# Designing a helical minibinder against Bacillus thioredoxin

The target is a thioredoxin from Bacillus, with this sequence: MPVYRVTDMNFNESVFRGTTPVLVEFTAGWCKPCKELASIIEKISDDKKEEAEFYIADVDECYAIAAKYRITALPTVIVFKDGQQISKHEGLATREKLLELLGV

The starting design is a minibinder of 63 residues: NPVELSLDELEALFALLMRLHREARALERSGSGSAAEVMRRYAEFYRRAMESTNEQIDRARRQ

Computed backbone of the complex, before any changes:
């Protein structure tokens, strides 16, 4: 089960813990296209669990983090590595695009 | 014809609505009775506006 929820309280510890890339999907319960993207991310997480980590950040539960990273549309994916944001993608994405963002 | 918002304007509106929604939810929790009910109605309005704004952003990006 490789995709976990983060909150404002545990975001930094979860996302900056290791050295592999970390993908975070910013979402909301009312966001219809977010569900479609989450399905693609889940399939990638099954295939790439040794190479990347995957999280969900619900903007209704992660206001401070969503504001910090200037989330202005949903879904939005941000990839982090070594404590740094390395890519950001707004809207739906293909599996190929998500793998490109991750660098895997 | 109504003035249409650009993608940049829609994104700014989304961010503003997200903040207003958070503030309305906080005021709802701290209030009681009719004051909390008013704030609940504002929070629902902002949530629906966020959803509508996000749909417009999605549509603009697909063109």
């Amino acid at each position: 089960m490789p995709v976990y929820r983060v909150t404002d309280m545990n975001f930094n510890e979860s996302v900056f813990r290791g050295t592999t890339p970390v993908l975070v999907e910013f979402t909301a319960g009312w966001c219809k296209p977010c569900k479609e993207l989450a399905s693609i991310i889940e399939k990638i997480s099954d295939d790439k669990k040794e190479e990347a980590e995957f999280y969900i950040a619900d903007v209704d539960e992660c206001y401070a983090i969503a504001a910090k990273y200037r989330i202005t549309a949903l879904p939005t994916v941000i990839v982090f590595k070594d404590g740094q944001q390395i890519s950001k993608h707004e809207g739906l994405a293909t599996r190929e695009k998500l793998l490109e963002l991750l660098g895997v | 014809n109504p003035v249409e918002l650009s993608l940049d304007e829609l994104e700014a509106l989304f961010a503003l609505l997200m903040r207003l929604h958070r503030e309305a939810r906080a005021l709802e929790r701290s209030g009681s009775g009719s004051a909390a009910e008013v704030m609940r109605r504002y929070a629902e309005f902002y949530r629906r506006a966020m959803e509508s704004t996000n749909e417009q952003i999605d549509r603009a990006r697909r063109q």

The site includes the target's loop residues Trp30, Cys31, Val59 to Glu61 and Arg70 to Leu74, together with Tyr63, Ala66 and Ala67 in a helix and Glu90 in a strand. The binder meets this surface with two helices. At the start, its first helix presents Glu11, Phe14, Met18, His21 and Arg22, and its second presents Arg47, Met50, Glu51, Asn54, Ile57 and Arg61. All structures and binding effects described here are computed, and however reasonable they look, none has been measured.

## 1. Positions 11 and 14

With arginine in place of Glu11 and lysine in place of Phe14, the design is far inferior to the start by the score. No reliable bound arrangement is predicted for it.

In the starting design, Phe14 lies against the target's Trp30, Thr72, Ala73 and Leu74, a largely nonpolar patch that suits an aromatic ring. Lysine would bring a charge there and probably cover less surface. The binder's Glu11 rests on the target's Thr72, near the similarly charged Glu90, so arginine might seem a natural partner for that acid. Because the substitutions come together, the loss cannot be assigned to either. Neither is kept.

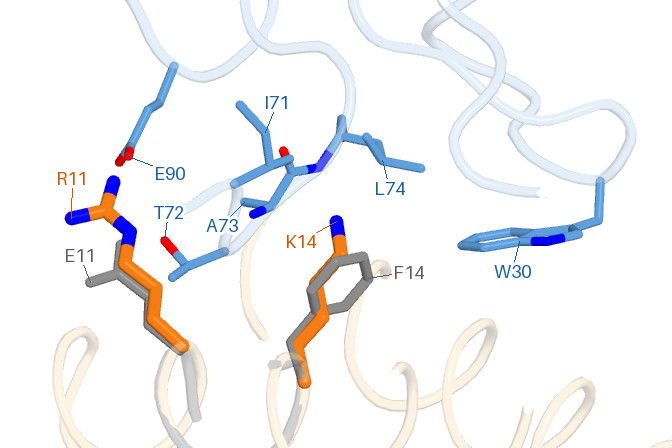
Arginine in place of Glu11 and lysine in place of Phe14, overlaid on the earlier pose, with old side chains gray, new ones orange and target residues, including Trp30, Thr72, Leu74 and Glu90, blue. Only one of the repeated predictions is pictured each time, with dashes for its possible hydrogen bonds; the discussion ignores those that don't recur across predictions.

## 2. Position 47

Methionine in place of Arg47 gives a design that is superior to the start by the score. Both side chains lie against the target's Trp30 from the second helix, and the binder's Asn54 now touches that ring as well.

Methionine is flexible and uncharged, so it may fit the indole surface without the cost of partly burying a charged group. This becomes the best design so far, and Met47 is carried forward.

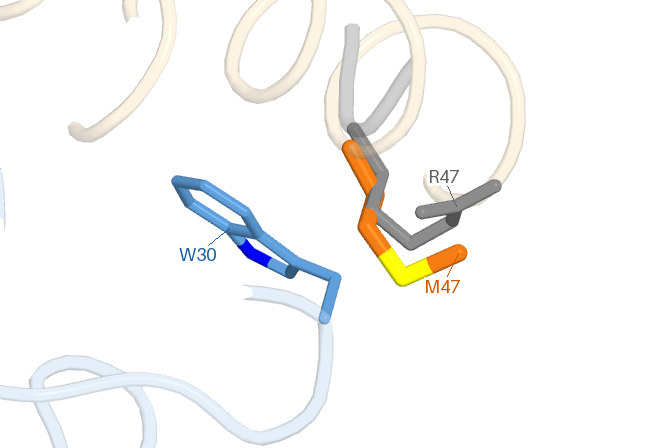
Methionine in place of Arg47, beside the target's Trp30.

## 3. Positions 15 and 22

The next design has methionine in place of Ala15 and histidine in place of Arg22, and by the score it is superior to design 2.

Ala15, on the first helix, only grazes the target's Thr72, whereas the longer methionine settles against both Thr72 and Arg70. The binder's neighboring Phe14 also gains contact with the target's Ile71. His22 lies on the target's Tyr63, as the arginine did. The wider coverage of the loop is a plausible source of the gain, although the histidine may contribute too. Both substitutions are kept in the best design so far.

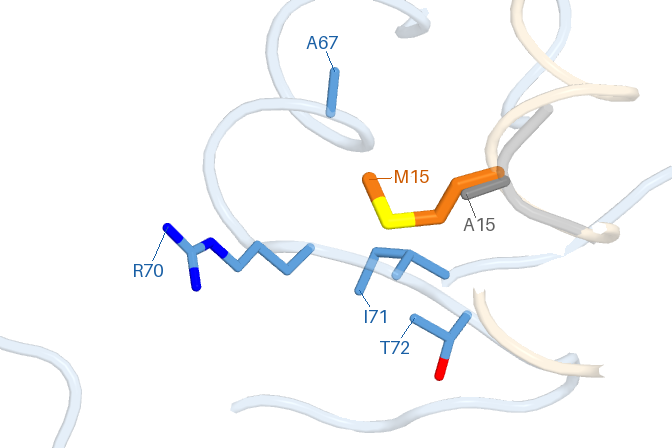
Methionine in place of Ala15, with the target's Ala67, Arg70, Ile71 and Thr72.

## 4. Position 47

Phenylalanine in place of Met47 is inferior to design 3 by the score. The new ring still meets the target's Trp30, but a salt bridge between the binder's Arg25 and the target's Asp60 disappears.

Pairing two aromatic rings is not automatically an advantage. The more rigid phenylalanine may shift the binder enough to disturb a contact on its other helix. Of arginine, methionine and phenylalanine, the side chain that is both pliable and nonpolar fares best here, and Met47 stays.

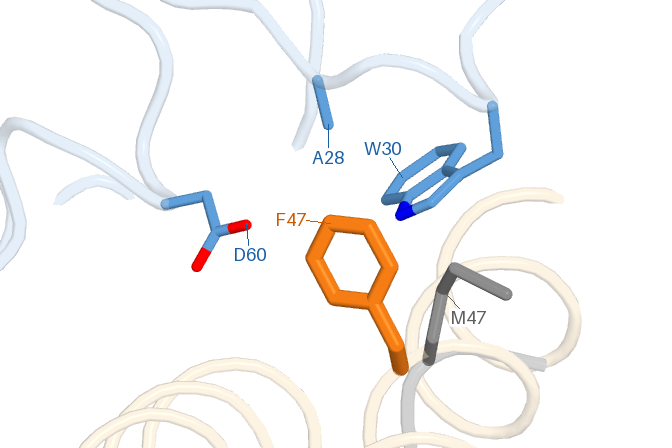
Phenylalanine in place of Met47, with the target's Ala28, Trp30 and Asp60.

## 5. Position 18

By the score, a design with phenylalanine in place of Met18 is inferior to the best design so far. Either residue reaches from the first helix to the target's Val59, Tyr63 and Ala66, so the differences lie elsewhere.

The binder's Phe14 loses the target's Ile71 and its Arg19 loses Tyr63, while its Arg25 gains packing against Asp60. This suggests that the ring is accommodated at the expense of its neighbors, whereas methionine can bend to fit the available space. Met18 is retained.

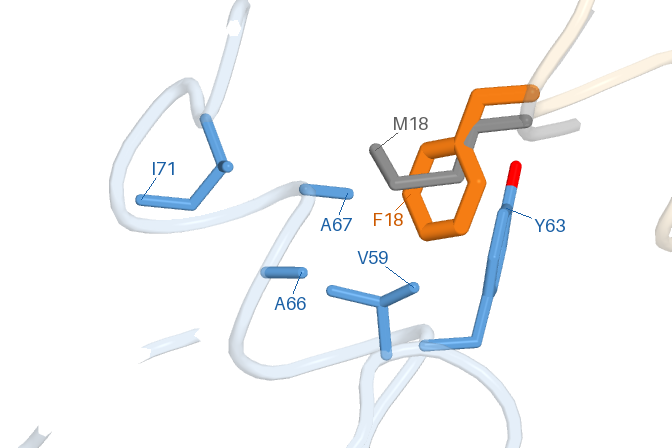
Phenylalanine in place of Met18, among the target's Val59, Tyr63, Ala66, Ala67 and Ile71.

## 6. Position 54

Methionine in place of Asn54 makes the design far inferior to design 3 by the score. The prediction no longer settles on a dependable complex.

Asn54, on the second helix, touches the target's Trp30 and Leu74 and forms a hydrogen bond with the backbone of Leu74. A methionine side chain cannot replace that bond, and it is longer besides. The likely lesson is that a nonpolar patch can contain a backbone group that needs a polar partner. The asparagine stays.

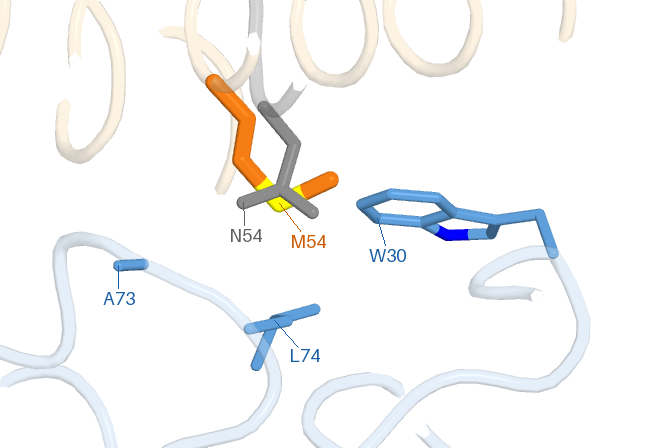
Methionine in place of Asn54, near the target's Trp30, Ala73 and Leu74.

## 7. Positions 21, 51 and 58

This design combines arginine in place of His21, glutamine in place of Glu51 and alanine in place of Asp58. It is superior to design 3 by the score.

His21, which begins hydrogen-bonded to the target's Tyr63, bonds to the target's Asp60 in design 3. Arginine turns that interaction into a salt bridge. One helical turn away, the binder's Arg25 adds packing against Asp60 and a hydrogen bond to its backbone. Gln51 lies on the target's Trp30 just as the glutamate did, and position 58 has no lasting contact with the target in either form.

Better pairing with Asp60 is an attractive explanation, but the removal of two negative charges could also matter, and the effects cannot be separated. All three substitutions pass into the best design so far.

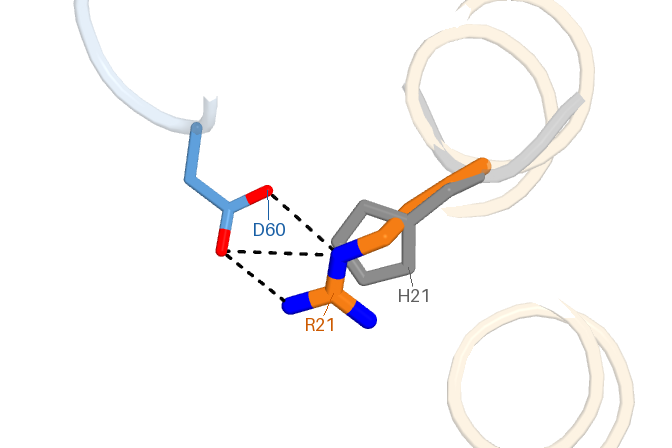
Arginine in place of His21, next to the target's Asp60.

## 8. Position 11

With methionine in place of Glu11 as its only change, the design is far inferior to design 7 by the score. It has no convincing predicted position on the target.

Glu11 lies on the target's Thr72 and close to Glu90, so removing its charge might be expected to relieve repulsion. Yet this single substitution shows that the predicted complex is very sensitive to the position, and the contacts do not explain why. An apparently unfavorable charge pair is not sufficient reason to replace a residue. Glu11 remains.

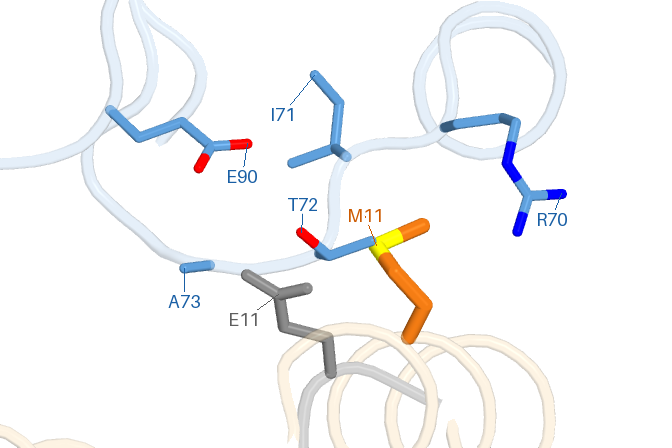
Methionine in place of Glu11, overlaid on the earlier pose, with the target's Arg70 to Ala73 and Glu90.

## 9. Positions 14 and 25

Tryptophan in place of Phe14, together with tyrosine in place of Arg25, is far inferior by the score to the best design so far.

Trp14 keeps the phenylalanine's contacts with the target's Trp30, Thr72, Ala73 and Leu74, and exchanges packing on Ile71 for a hydrogen bond to its backbone. The binder's Gln51 gains a hydrogen bond to the backbone of Trp30, while its Asn54 loses touch with that residue. Tyr25 makes no sustained contact, so the arginine's salt bridge, hydrogen bond and packing with the target's Asp60 all vanish.

That loss may well outweigh the new hydrogen bonds, though the larger ring at position 14 could share the responsibility. Both substitutions are dropped.

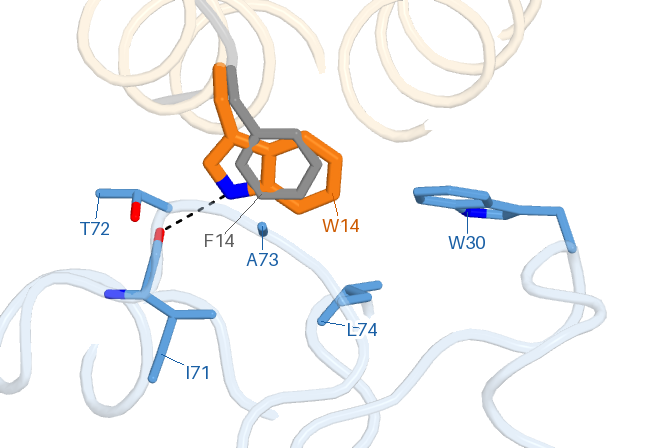
Tryptophan in place of Phe14, against the target's Trp30 and Ile71 to Leu74.

## 10. Positions 11, 38 and 52

Here the binder carries methionine in place of Glu11, methionine in place of Val38 and alanine in place of Ser52. By the score it is far inferior to design 7, and its placement on the target is uncertain.

Val38 and Ser52, both on the second helix, have no regular contact with the target. Replacing Glu11 with methionine is enough to cause such a loss in design 8, so the other substitutions need not be harmful, but they do not compensate. None is kept.

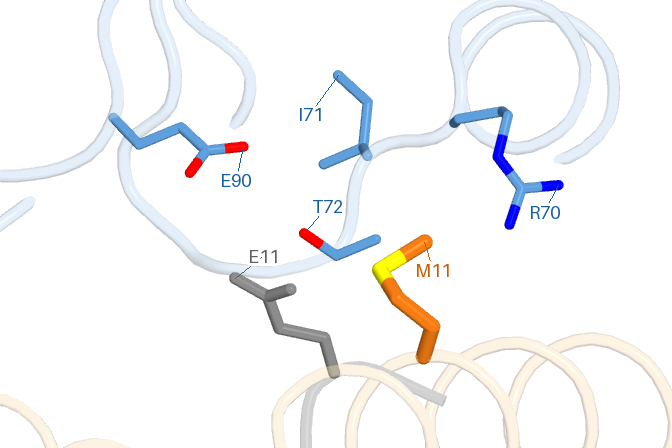
Methionine in place of Glu11, superimposed on the earlier pose, near the target's Arg70, Ile71, Thr72 and Glu90.

## 11. Position 39

Alanine in place of Met39 leaves the design about level with design 7 by the score. Neither side chain makes lasting contact with the target from this part of the second helix, which probably explains why shortening it matters so little. The best design so far keeps its methionine.

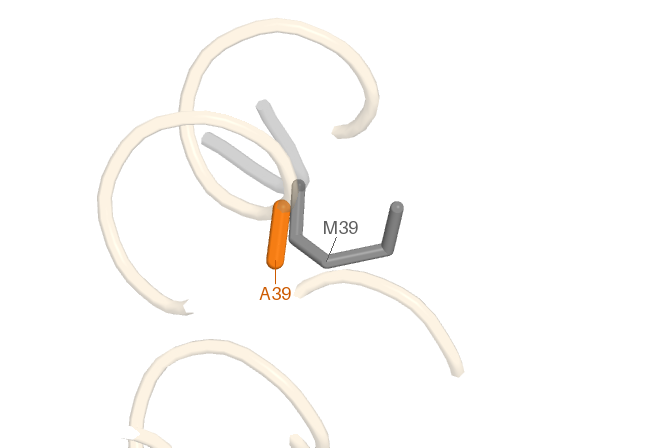
Alanine in place of Met39, with no target residue near enough to be shown.

## 12. Positions 39 and 60

A design with alanine in place of Met39 and valine in place of the binder's Ala60 is comparable to design 7 by the score. Both positions belong to the second helix, and neither engages the target before or after the change. Valine is generally less suited to helices than alanine, but no clear penalty appears here. The substitutions are not adopted.

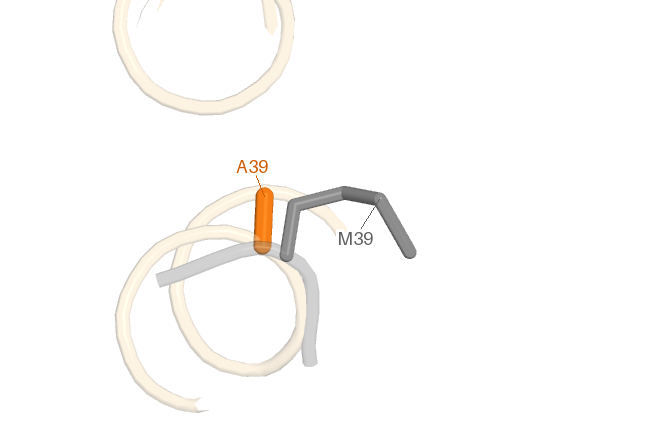
Alanine in place of Met39, with no target residue within drawing distance.

## 13. Positions 11 and 60

Pairing methionine in place of Glu11 with valine in place of the binder's Ala60 gives a design far inferior to design 7 by the score. Once again, no trustworthy complex emerges.

The valine is tolerated in design 12, whereas the methionine is damaging alone in design 8. The comparison points to the replacement of Glu11, beside the target's Thr72, as the likely cause. Design 7 remains the best design so far.

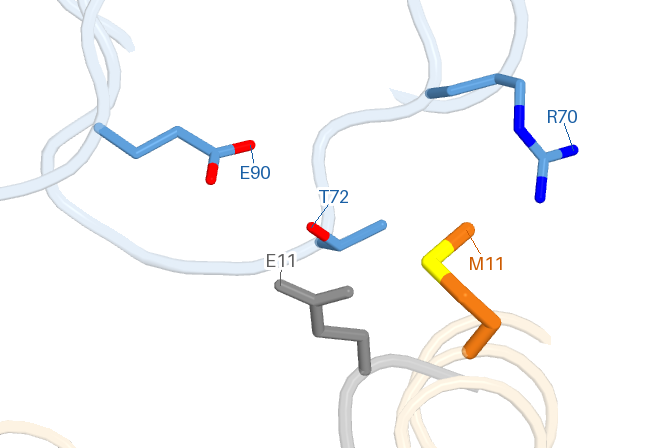
Methionine in place of Glu11, laid over the earlier pose, with the target's Arg70, Thr72 and Glu90.

## 14. Positions 14, 21 and 54

The substitutions are valine in place of Phe14, threonine in place of Arg21 and serine in place of Asn54. The result is far inferior to design 7 by the score, with no well-defined binding mode.

Each shortens an interface side chain. Valine is unlikely to span the target's Trp30 and Ile71 to Leu74 as phenylalanine does. Threonine cannot form a salt bridge with the target's Asp60, and serine, although polar, may fall short of the Leu74 backbone. Any of these could contribute, and all three are discarded.

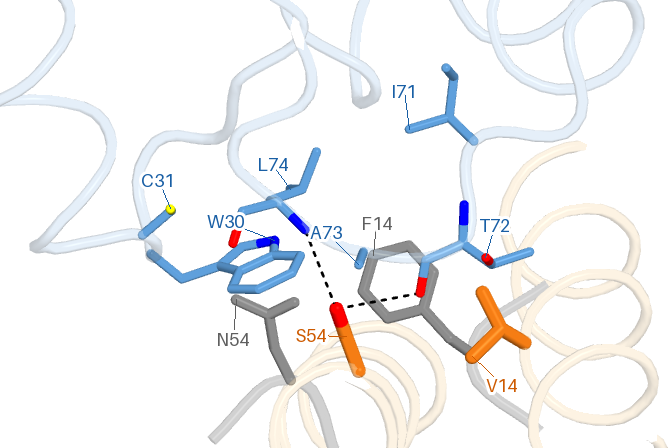
Valine in place of Phe14 and serine in place of Asn54, with the target's Trp30, Cys31 and Ile71 to Leu74.

## 15. Positions 26 and 30

Glutamate in place of Ala26 and alanine in place of the binder's Ser30 produce a design roughly equal to design 7 by the score. These positions lie late in the first helix, and neither old nor new side chains hold a contact with the target. Even an added charge seems to be tolerated here, but the pair is not carried forward.

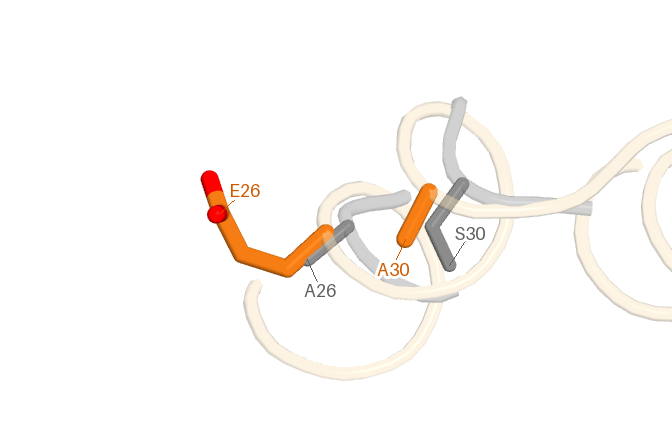
Glutamate in place of Ala26 and alanine in place of the binder's Ser30, with no target residue close enough to appear.

## 16. Positions 4 and 44

With aspartate in place of Glu4 and aspartate in place of Glu44, the design is essentially tied with design 7 by the score. Position 4 is in the binder's opening loop and position 44 in its second helix. Each substitution preserves the charge, and neither position has a persistent target contact, so little effect is to be expected. Both glutamates stay.

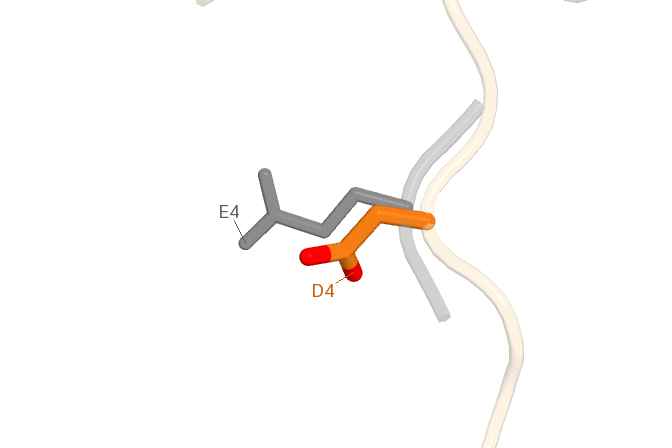
Aspartate in place of Glu4, with no target residue near enough to be drawn.

## The resulting binder

Design 7 is the best overall. It is far superior to the start by the score, and its interface is predicted with confidence. Its substitutions are Met15, Arg21, His22, Met47, Gln51 and Ala58.

Its sequence is: NPVELSLDELEALFMLLMRLRHEARALERSGSGSAAEVMRRYAEFYMRAMQSTNEQIARARRQ

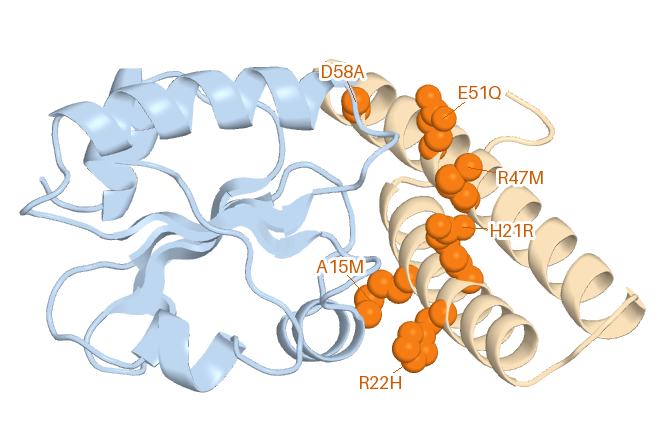
The whole final complex, with the target pale blue, the binder pale orange and side chains that differ from the start shown as orange spheres.

## What this target wants

The predictions favor close, largely nonpolar packing around the target's Trp30 and its loop from Arg70 to Leu74. The binder's Phe14 spans Trp30 and most of that loop, Met15 extends coverage to Arg70, and Ile57 meets Ala73. Met47, Met50 and Gln51 gather around Trp30. On the target's helix, the binder's Met18 covers Tyr63, Ala66 and nearby Val59, with Arg19 and His22 also on Tyr63. At positions 18 and 47, flexible methionine is preferred to phenylalanine.

The favored polar contacts are the binder's Asn54 bonding to the backbone of the target's Leu74, and its Arg21 and Arg25 pairing with Asp60. The binder's Arg61 also forms a salt bridge with Glu90, though its importance is untested. Glu11 is best retained despite its like-charged neighbor.

The predictions argue against methionine at positions 11 and 54. Every design that replaces Phe14 or Arg25 also fares much worse, although always alongside other changes. Substitutions confined to positions away from the interface offer little predicted gain in binding.